User: How does a small helical protein grip a surface that mixes greasy leucines and tyrosines with charged glutamates? That is the problem at this site on a YlbF family regulator from a Lachnospiraceae bacterium.

The target: MSSIQKSTEDLIESVKSGAAYRRYRKCEKALKKYPGLSEKLDKLRGDIYRLYDGSNSEELLENTEELQRMYQEMHKIPEVNAYLEAETELILQVRNIYRRLVGEVGIEPPDM

The starting 76-residue minibinder: MLAALRKAIRVGLAYLLDYQLRGPGGISRRAFKAELRRLREAIERAGRELYARMSPRDQKLYETFLRRAREFEASR

Modelled complex:
């Protein structure tokens, strides 16, 4: 195992032992008490991506009020709110690690 | 020009929906409102010039975006 591979595994373990990851996993389990809810959230995320990209977006543009209503109904479920907040916190943690790495190494990839 | 405006409205709606779904994800609500306001004002300016040339459907989409952006800007 290379030095970089070992350090990467240690970093992964540190993330998984952290509070953000534990909260995310707890919220994920709580969300599974609602059959079909994860799939519904995934559909909403996909619709938002299609609006950004423009691909197959015509029906979505005509139904944006329905998308907002679905969002509002999802946020009435406390487990959905907790899950989305925990997911965002974990994503930001991982993103900050990436940004520090490329910044300290001196490689700045195109901003995407 | 009409195609560019329609794209800006589409991306603006996606941006608003994304923020509403995810909540504050590294950008404060105040900062998001400021960005949304700048976008809304730009779209409104362009839309005033192009409104008569929009289809009824695009006019409705334009008006929907302006209304929703203003509502969010006014919310707590």
């Amino acid at each position: 195992m290379s030095s970089i591979q070992k350090s990467t595994e240690d970093l992964i373990e540190s993330v998984k032992s952290g509070a953000a990851y534990r909260r995310y996993r707890k919220c994920e389990k709580a969300l599974k008490k609602y059959p079909g809810l994860s799939e519904k959230l995934d559909k909403l995320r996909g619709d938002i991506y299609r609006l950004y990209d423009g691909s197959n977006s015509e029906e979505l543009l005509e139904n944006t009020e329905e998308l907002q209503r679905m969002y509002q109904e999802m946020h009435k479920i406390p487990e959905v709110n907790a899950y989305l907040e925990a997911e965002t916190e974990l994503i930001l943690q991982v993103r900050n690690i990436y940004r520090r790495l490329v910044g300290e190494v001196g490689i700045e990839p195109p901003d995407m | 020009m009409l195609a560019a405006l329609r794209k800006a409205i589409r991306v603006g709606l996606a941006y608003l929906l994304d923020y509403q779904l995810r909540g504050p994800g590294g950008i404060s609500r105040r900062a998001f409102k400021a960005e949304l306001r700048r976008l809304r004002e730009a779209i409104e300016r362009a839309g005033r010039e192009l409104y008569a040339r929009m289809s009824p459907r695009d006019q409705k989409l334009y008006e929907t975006f302006l209304r929703r952006a203003r509502e969010f800007e006014a919310s707590r």

Reply: It has to cover nonpolar surface while giving buried polar groups a partner. Here it uses its first and third helices. All the structures and binding effects we discuss are inferred by computation, not observed. Each design is compared with the reference, the best so far.

User: The first design swaps leucine 13 to isoleucine in helix 1 and leucine 61 to histidine in helix 3. Binder Leu13 grazes target Leu61 and Thr64, and binder Leu61 rests on target Leu61. Is this a better binder?

Reply: Yes, it is predicted to be better, and becomes the reference. Ile13 settles against target Thr64, and His61 keeps the leucine contact. Binder Lys60 gains a salt bridge to target Glu62, while binder Arg6 loses its bridge to target Glu58. Closer packing may help, but neither swap can be credited alone.

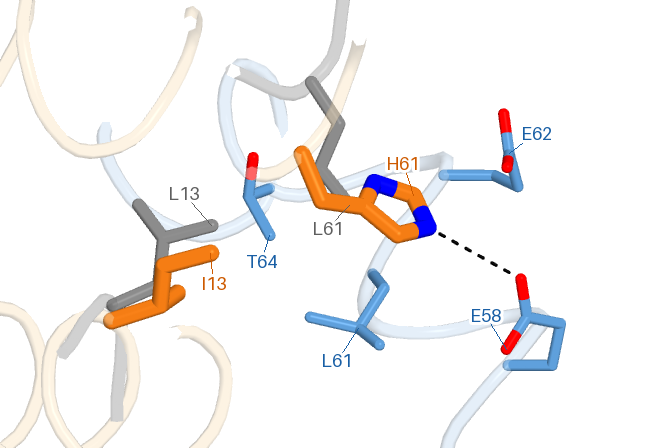
Leucine 13 to isoleucine and leucine 61 to histidine, with old side chains gray, new ones orange, and target Glu58, Leu61, Glu62 and Thr64 blue. Each close-up shows one of several predicted models, with close polar atoms joined by dashes; the text counts only contacts that most of the models share.

User: Binder Ala14, in helix 1, sits against target Leu51 and Tyr52. How does binding shift with alanine 14 to histidine?

Reply: Sharply downward in the prediction, with no reliable placement of the binder. A ring probably cannot fit where a methyl group does.

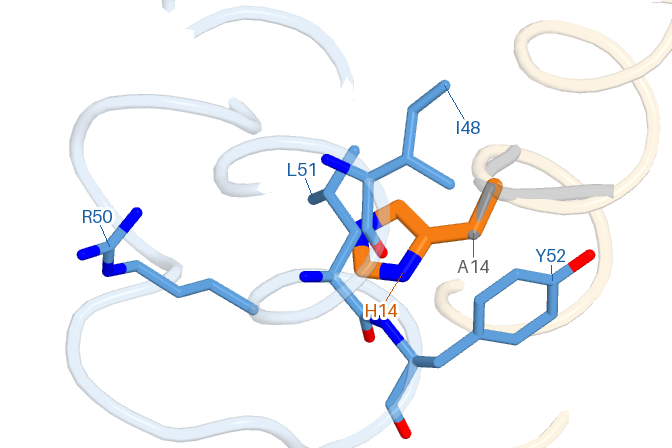
Alanine 14 to histidine, laid onto the earlier pose, by target Leu51 and Tyr52.

User: Binder Asp18, a turn further along, touches target Ile48 and Tyr52 and hydrogen-bonds to that tyrosine. Does aspartate 18 to leucine strengthen or weaken the complex?

Reply: It is predicted to weaken it, and the binding geometry becomes uncertain. Leucine cannot make that hydrogen bond, and its shape may suit the spot less well.

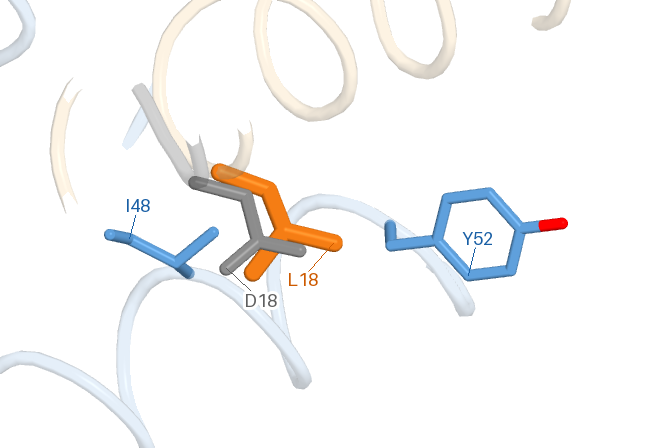
Aspartate 18 to leucine, by target Ile48 and Tyr52.

User: In helix 3, binder Arg68 lies against target Thr64 and Glu65, hydrogen-bonding to the threonine's backbone and forming a salt bridge with the glutamate. Does arginine 68 to leucine bind more tightly?

Reply: Yes, modelled binding is tighter, and the swap is kept. Leu68 only brushes target Thr64 and Gln68, but binder Gln20 gains a hydrogen bond to target Gln68, and binder Thr64 meets target Thr64. The shorter side chain may let its neighbors seat better.

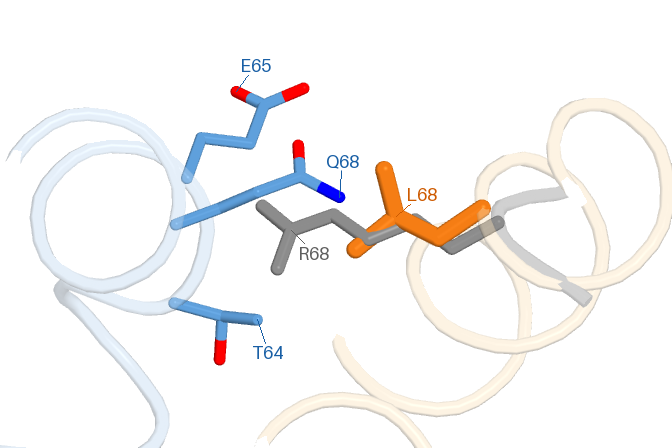
Arginine 68 to leucine, by target Thr64, Glu65 and Gln68.

User: Next door, binder Arg67 forms a salt bridge with target Glu65. What does arginine 67 to valine do?

Reply: Predicted binding is about the same, so the reference stands. Val67 finds no lasting partner, and binder Leu21 loses contact with target Ile48. The bridge seems to add little, as is common when water competes for the charges.

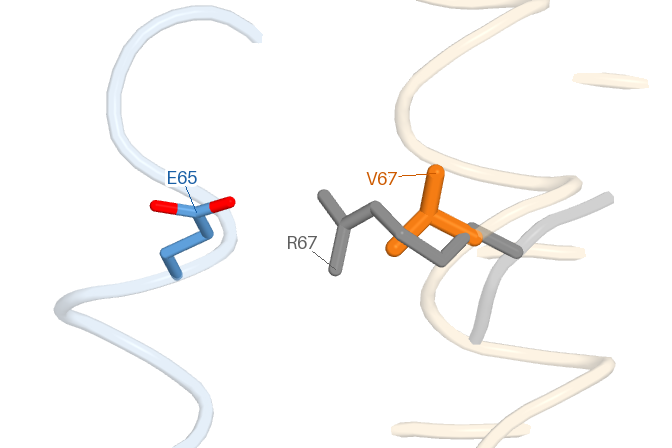
Arginine 67 to valine, by target Glu65.

User: Binder Leu17, in helix 1, nestles against target Thr64, Leu67, Gln68 and Tyr71. Would you expect leucine 17 to glutamate to help?

Reply: No, it should hinder engagement severely. No dependable complex emerges, probably because burying a carboxylate in this largely nonpolar patch is costly.

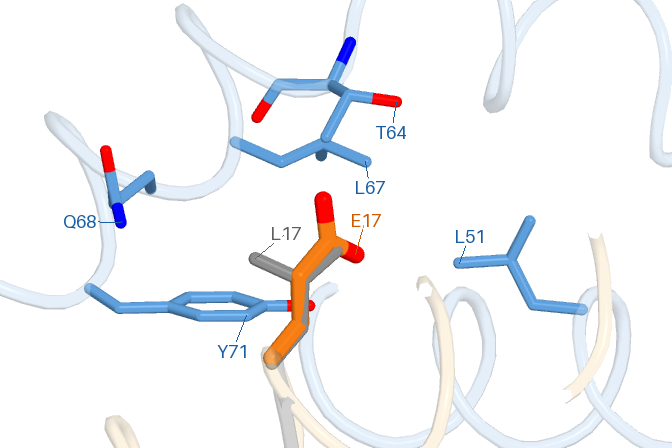
Leucine 17 to glutamate, laid onto the earlier pose, by target Thr64, Leu67, Gln68 and Tyr71.

User: Binder Arg10, in helix 1, hydrogen-bonds to the backbone of target Leu51 and Tyr52 and lies along target Leu51, Gly54 and Leu61. Does arginine 10 to valine make a better binder?

Reply: No, a far poorer one is predicted, with no clear docking position. Valine lacks both the reach and the hydrogen-bond donors to engage that backbone.

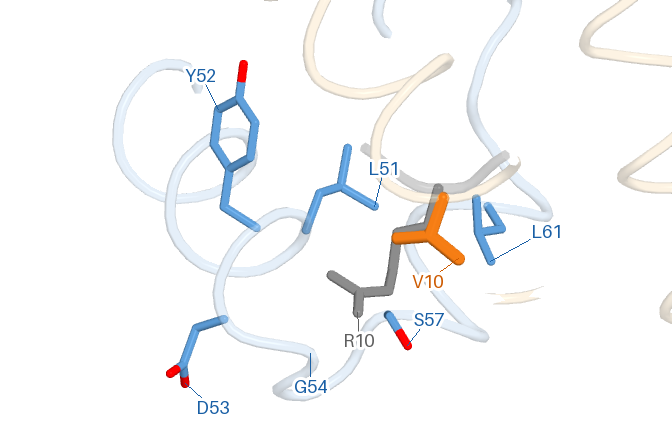
Arginine 10 to valine, by target Leu51, Tyr52, Gly54 and Leu61.

User: How does binding shift if that same side chain is replaced by a ring, arginine 10 to tyrosine?

Reply: Steeply downward in the model, again without a trustworthy arrangement. A rigid ring with one hydroxyl seems unable to mimic arginine's flexible stem and charged tip.

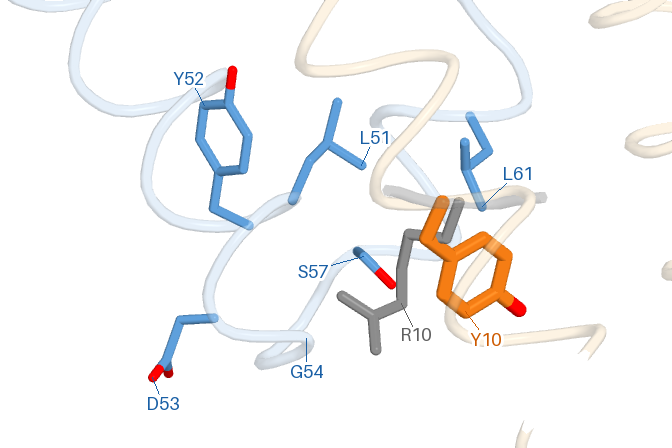
Arginine 10 to tyrosine, by target Leu51, Tyr52, Gly54 and Leu61.

User: Binder Gln20, late in helix 1, touches and hydrogen-bonds to target Gln68, and its backbone bonds to target His75. Does glutamine 20 to histidine strengthen or weaken the complex?

Reply: It is computed to strengthen it, and joins the reference. His20 contacts and hydrogen-bonds to both target Gln68 and Gln72. A flat, polar ring may suit these amides well enough to offset the loss of binder Asp18's packing against target Tyr52 and binder Leu21's against target Ile48.

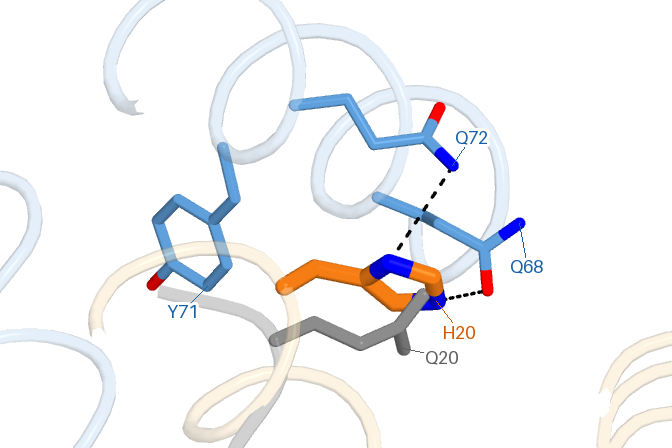
Glutamine 20 to histidine, by target Gln68, Tyr71 and Gln72.

User: In this reference, binder Arg10 keeps its backbone bonds and packing. Does arginine 10 to tyrosine bind more tightly now?

Reply: No, predicted binding is again far weaker, and the binder's position is unresolved. His20 apparently cannot compensate.

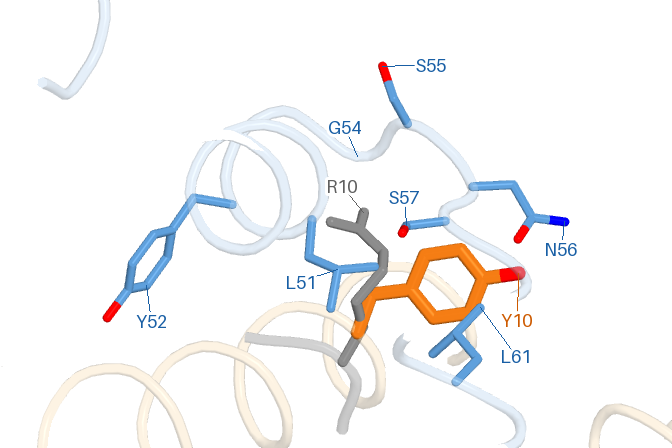
Arginine 10 to tyrosine, by target Leu51, Tyr52, Gly54 and Asn56.

User: What about a smaller ring at those same contacts, arginine 10 to histidine?

Reply: Modelled binding becomes weaker. His10 touches target Leu61 but misses the backbone. Binder Lys7 now bonds to the backbone of target Tyr52, and binder His61 trades its hydrogen bond to target Glu58 for one to Glu62, losing its packing there. None of the replacements seems to reproduce arginine's reach and bonding.

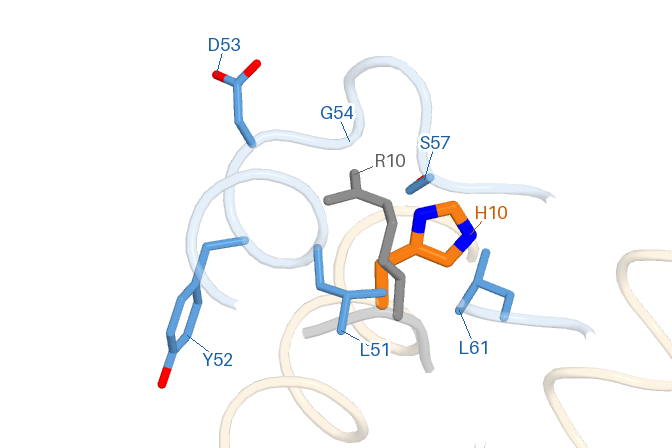
Arginine 10 to histidine, by target Leu51, Tyr52, Gly54 and Leu61.

User: Binder Gly25, in the loop after helix 1, only skims target Thr88. Would glycine 25 to alanine help?

Reply: Yes, it should help, and it is carried forward. Ala25 rests against target Glu85 and Thr88. The methyl group probably fills a small gap and may also steady the loop.

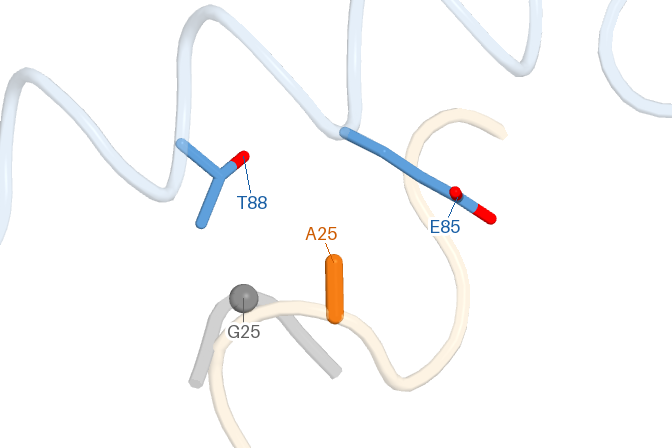
Glycine 25 to alanine, with the old binder laid onto the new pose, by target Glu85 and Thr88.

User: Binder Ile13 lies against target Leu61 and Thr64. Is isoleucine 13 to arginine a better binder?

Reply: No, it is predicted to be much poorer. Arg13 keeps those contacts and adds a hydrogen bond to target Thr64, but binder Arg10 loses its contact with target Leu61. A long, charged neighbor may disturb Arg10 where leucine or isoleucine does not.

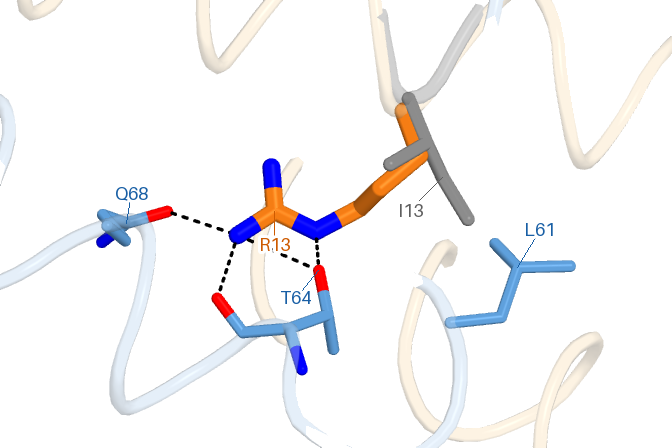
Isoleucine 13 to arginine, by target Leu61, Thr64 and Gln68.

User: Binder Asp18 now touches just target Ile48. How does binding shift with aspartate 18 to glycine?

Reply: The prediction shifts downward. Gly18 hardly reaches target Ile48, and glycine tends to loosen helices. Since leucine also loses ground, a short polar side chain may fit best here.

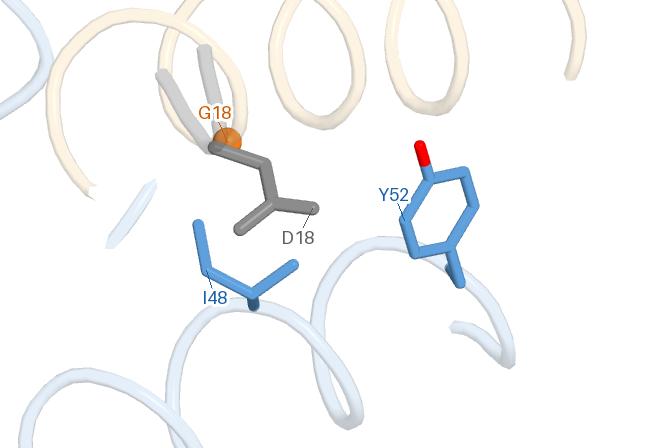
Aspartate 18 to glycine, by target Ile48 and Tyr52.

User: Binder Leu17 currently sits against target Leu67, Gln68 and Tyr71. Does leucine 17 to tryptophan strengthen or weaken the complex?

Reply: It greatly weakens the modelled complex. Trp17 keeps those partners and also reaches target Ile48, Leu51, Leu60 and Thr64, while binder Ile13 moves from target Leu61 to Leu51. The bulky ring probably pushes the helix out of place, so wider contact need not mean better fit.

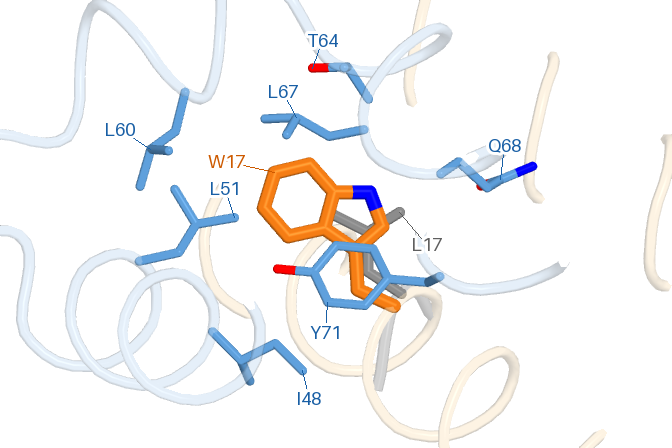
Leucine 17 to tryptophan, by target Ile48, Leu51, Leu60, Thr64, Leu67, Gln68 and Tyr71.

User: Binder Arg57, in helix 3, leans on target Glu58 and forms a salt bridge with it. Does arginine 57 to serine bind more tightly?

Reply: No, predicted binding is essentially unchanged, and the reference keeps arginine. Ser57 hydrogen-bonds to the same glutamate, which seems to be enough.

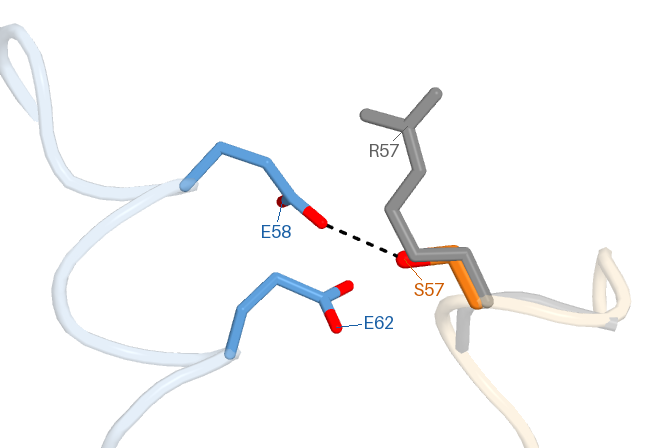
Arginine 57 to serine, by target Glu58 and Glu62.

User: Back at binder Ala14, against target Leu51 and Tyr52, what follows from alanine 14 to leucine?

Reply: Computed binding becomes far weaker, with no convincing fit. Polar histidine and greasy leucine fare alike, which points to size as the problem.

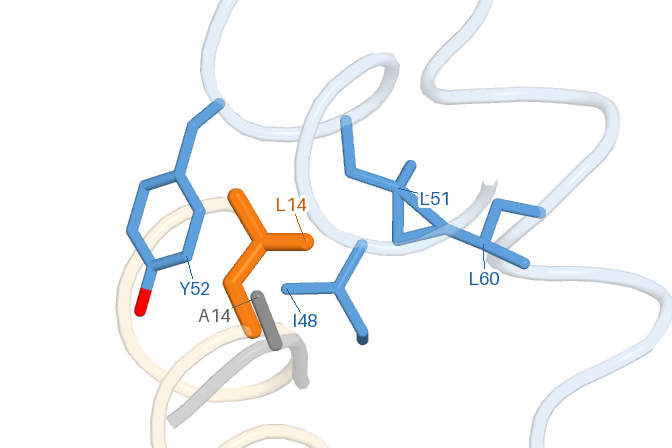
Alanine 14 to leucine, by target Ile48, Leu51, Tyr52 and Leu60.

User: Binder His61 hydrogen-bonds to target Glu58 and touches target Leu61 and Glu62. Would you expect histidine 61 to aspartate to help?

Reply: No, it should hinder engagement badly. Asp61 retains only the leucine contact, and binder Arg10 loses its backbone bonds and its packing on target Leu51. Unlike leucine or histidine, aspartate puts a negative charge beside the target's glutamates, and repulsion may displace the binder.

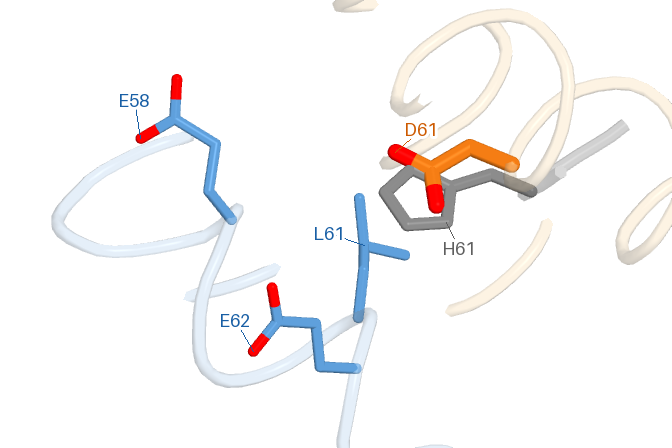
Histidine 61 to aspartate, by target Glu58, Leu61 and Glu62.

User: With binder Leu17 still against target Leu67, Gln68 and Tyr71, does leucine 17 to glutamate improve on the present reference?

Reply: No, it is again predicted to bind far more poorly, with no credible placement. Taken with tryptophan, this suggests the patch needs both nonpolar character and moderate size.

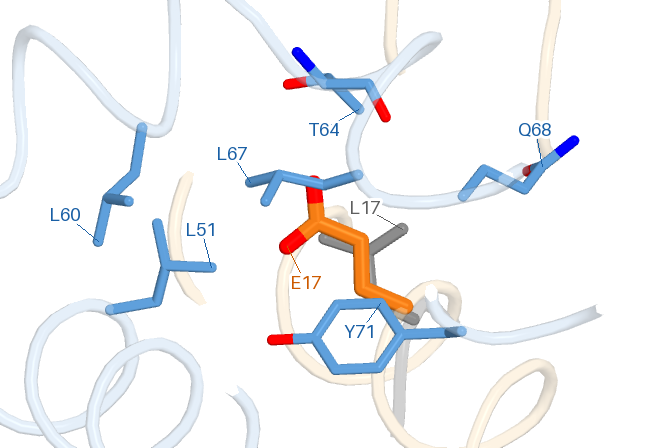
Leucine 17 to glutamate, laid onto the earlier pose, by target Leu51, Leu67, Gln68 and Tyr71.

User: Which design is best overall, and what does this target want?

Reply: The best carries Ile13, His20, Ala25, His61 and Leu68. It is predicted to bind far better than the start, with a confidently modelled interface.

Its sequence: MLAALRKAIRVGIAYLLDYHLRGPAGISRRAFKAELRRLREAIERAGRELYARMSPRDQKHYETFLRLAREFEASR

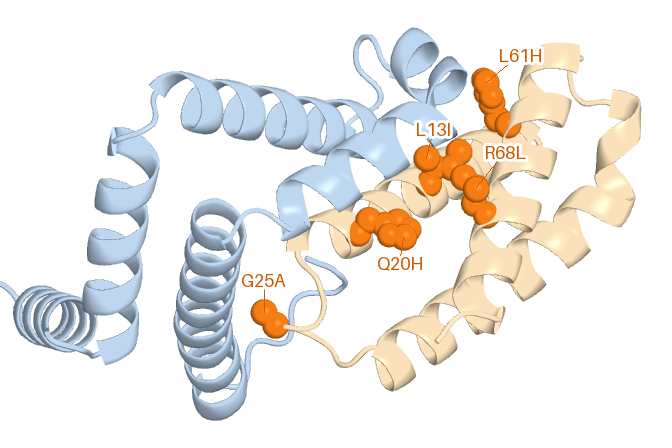
The final complex, with the target pale blue, the binder pale orange and the changed side chains as orange spheres.

The predictions favor a closely fitted helix 1. That means binder Arg10 bonding to the backbone of target Leu51 and Tyr52, tiny Ala14 against those same residues, and medium-sized, nonpolar Leu17 against target Leu67 and Tyr71. They also favor aliphatic Ile13 and short, polar Asp18. Binder Val11 and Leu21 add nonpolar packing, though neither is tested.

Around that core, they favor binder His20 beside target Gln68 and Gln72, Ala25 against target Glu85 and Thr88, and leucine over arginine at binder position 68. Binder His61 sits well among the glutamates, though its benefit is not separated from Ile13's. The salt bridges from binder Arg57 and Arg67 each look dispensable.

The swaps to avoid, by these predictions, replace the binder's Arg10 or Asp18, add bulk at its positions 14 or 17, or put arginine at 13 or a negative charge at 17 or 61.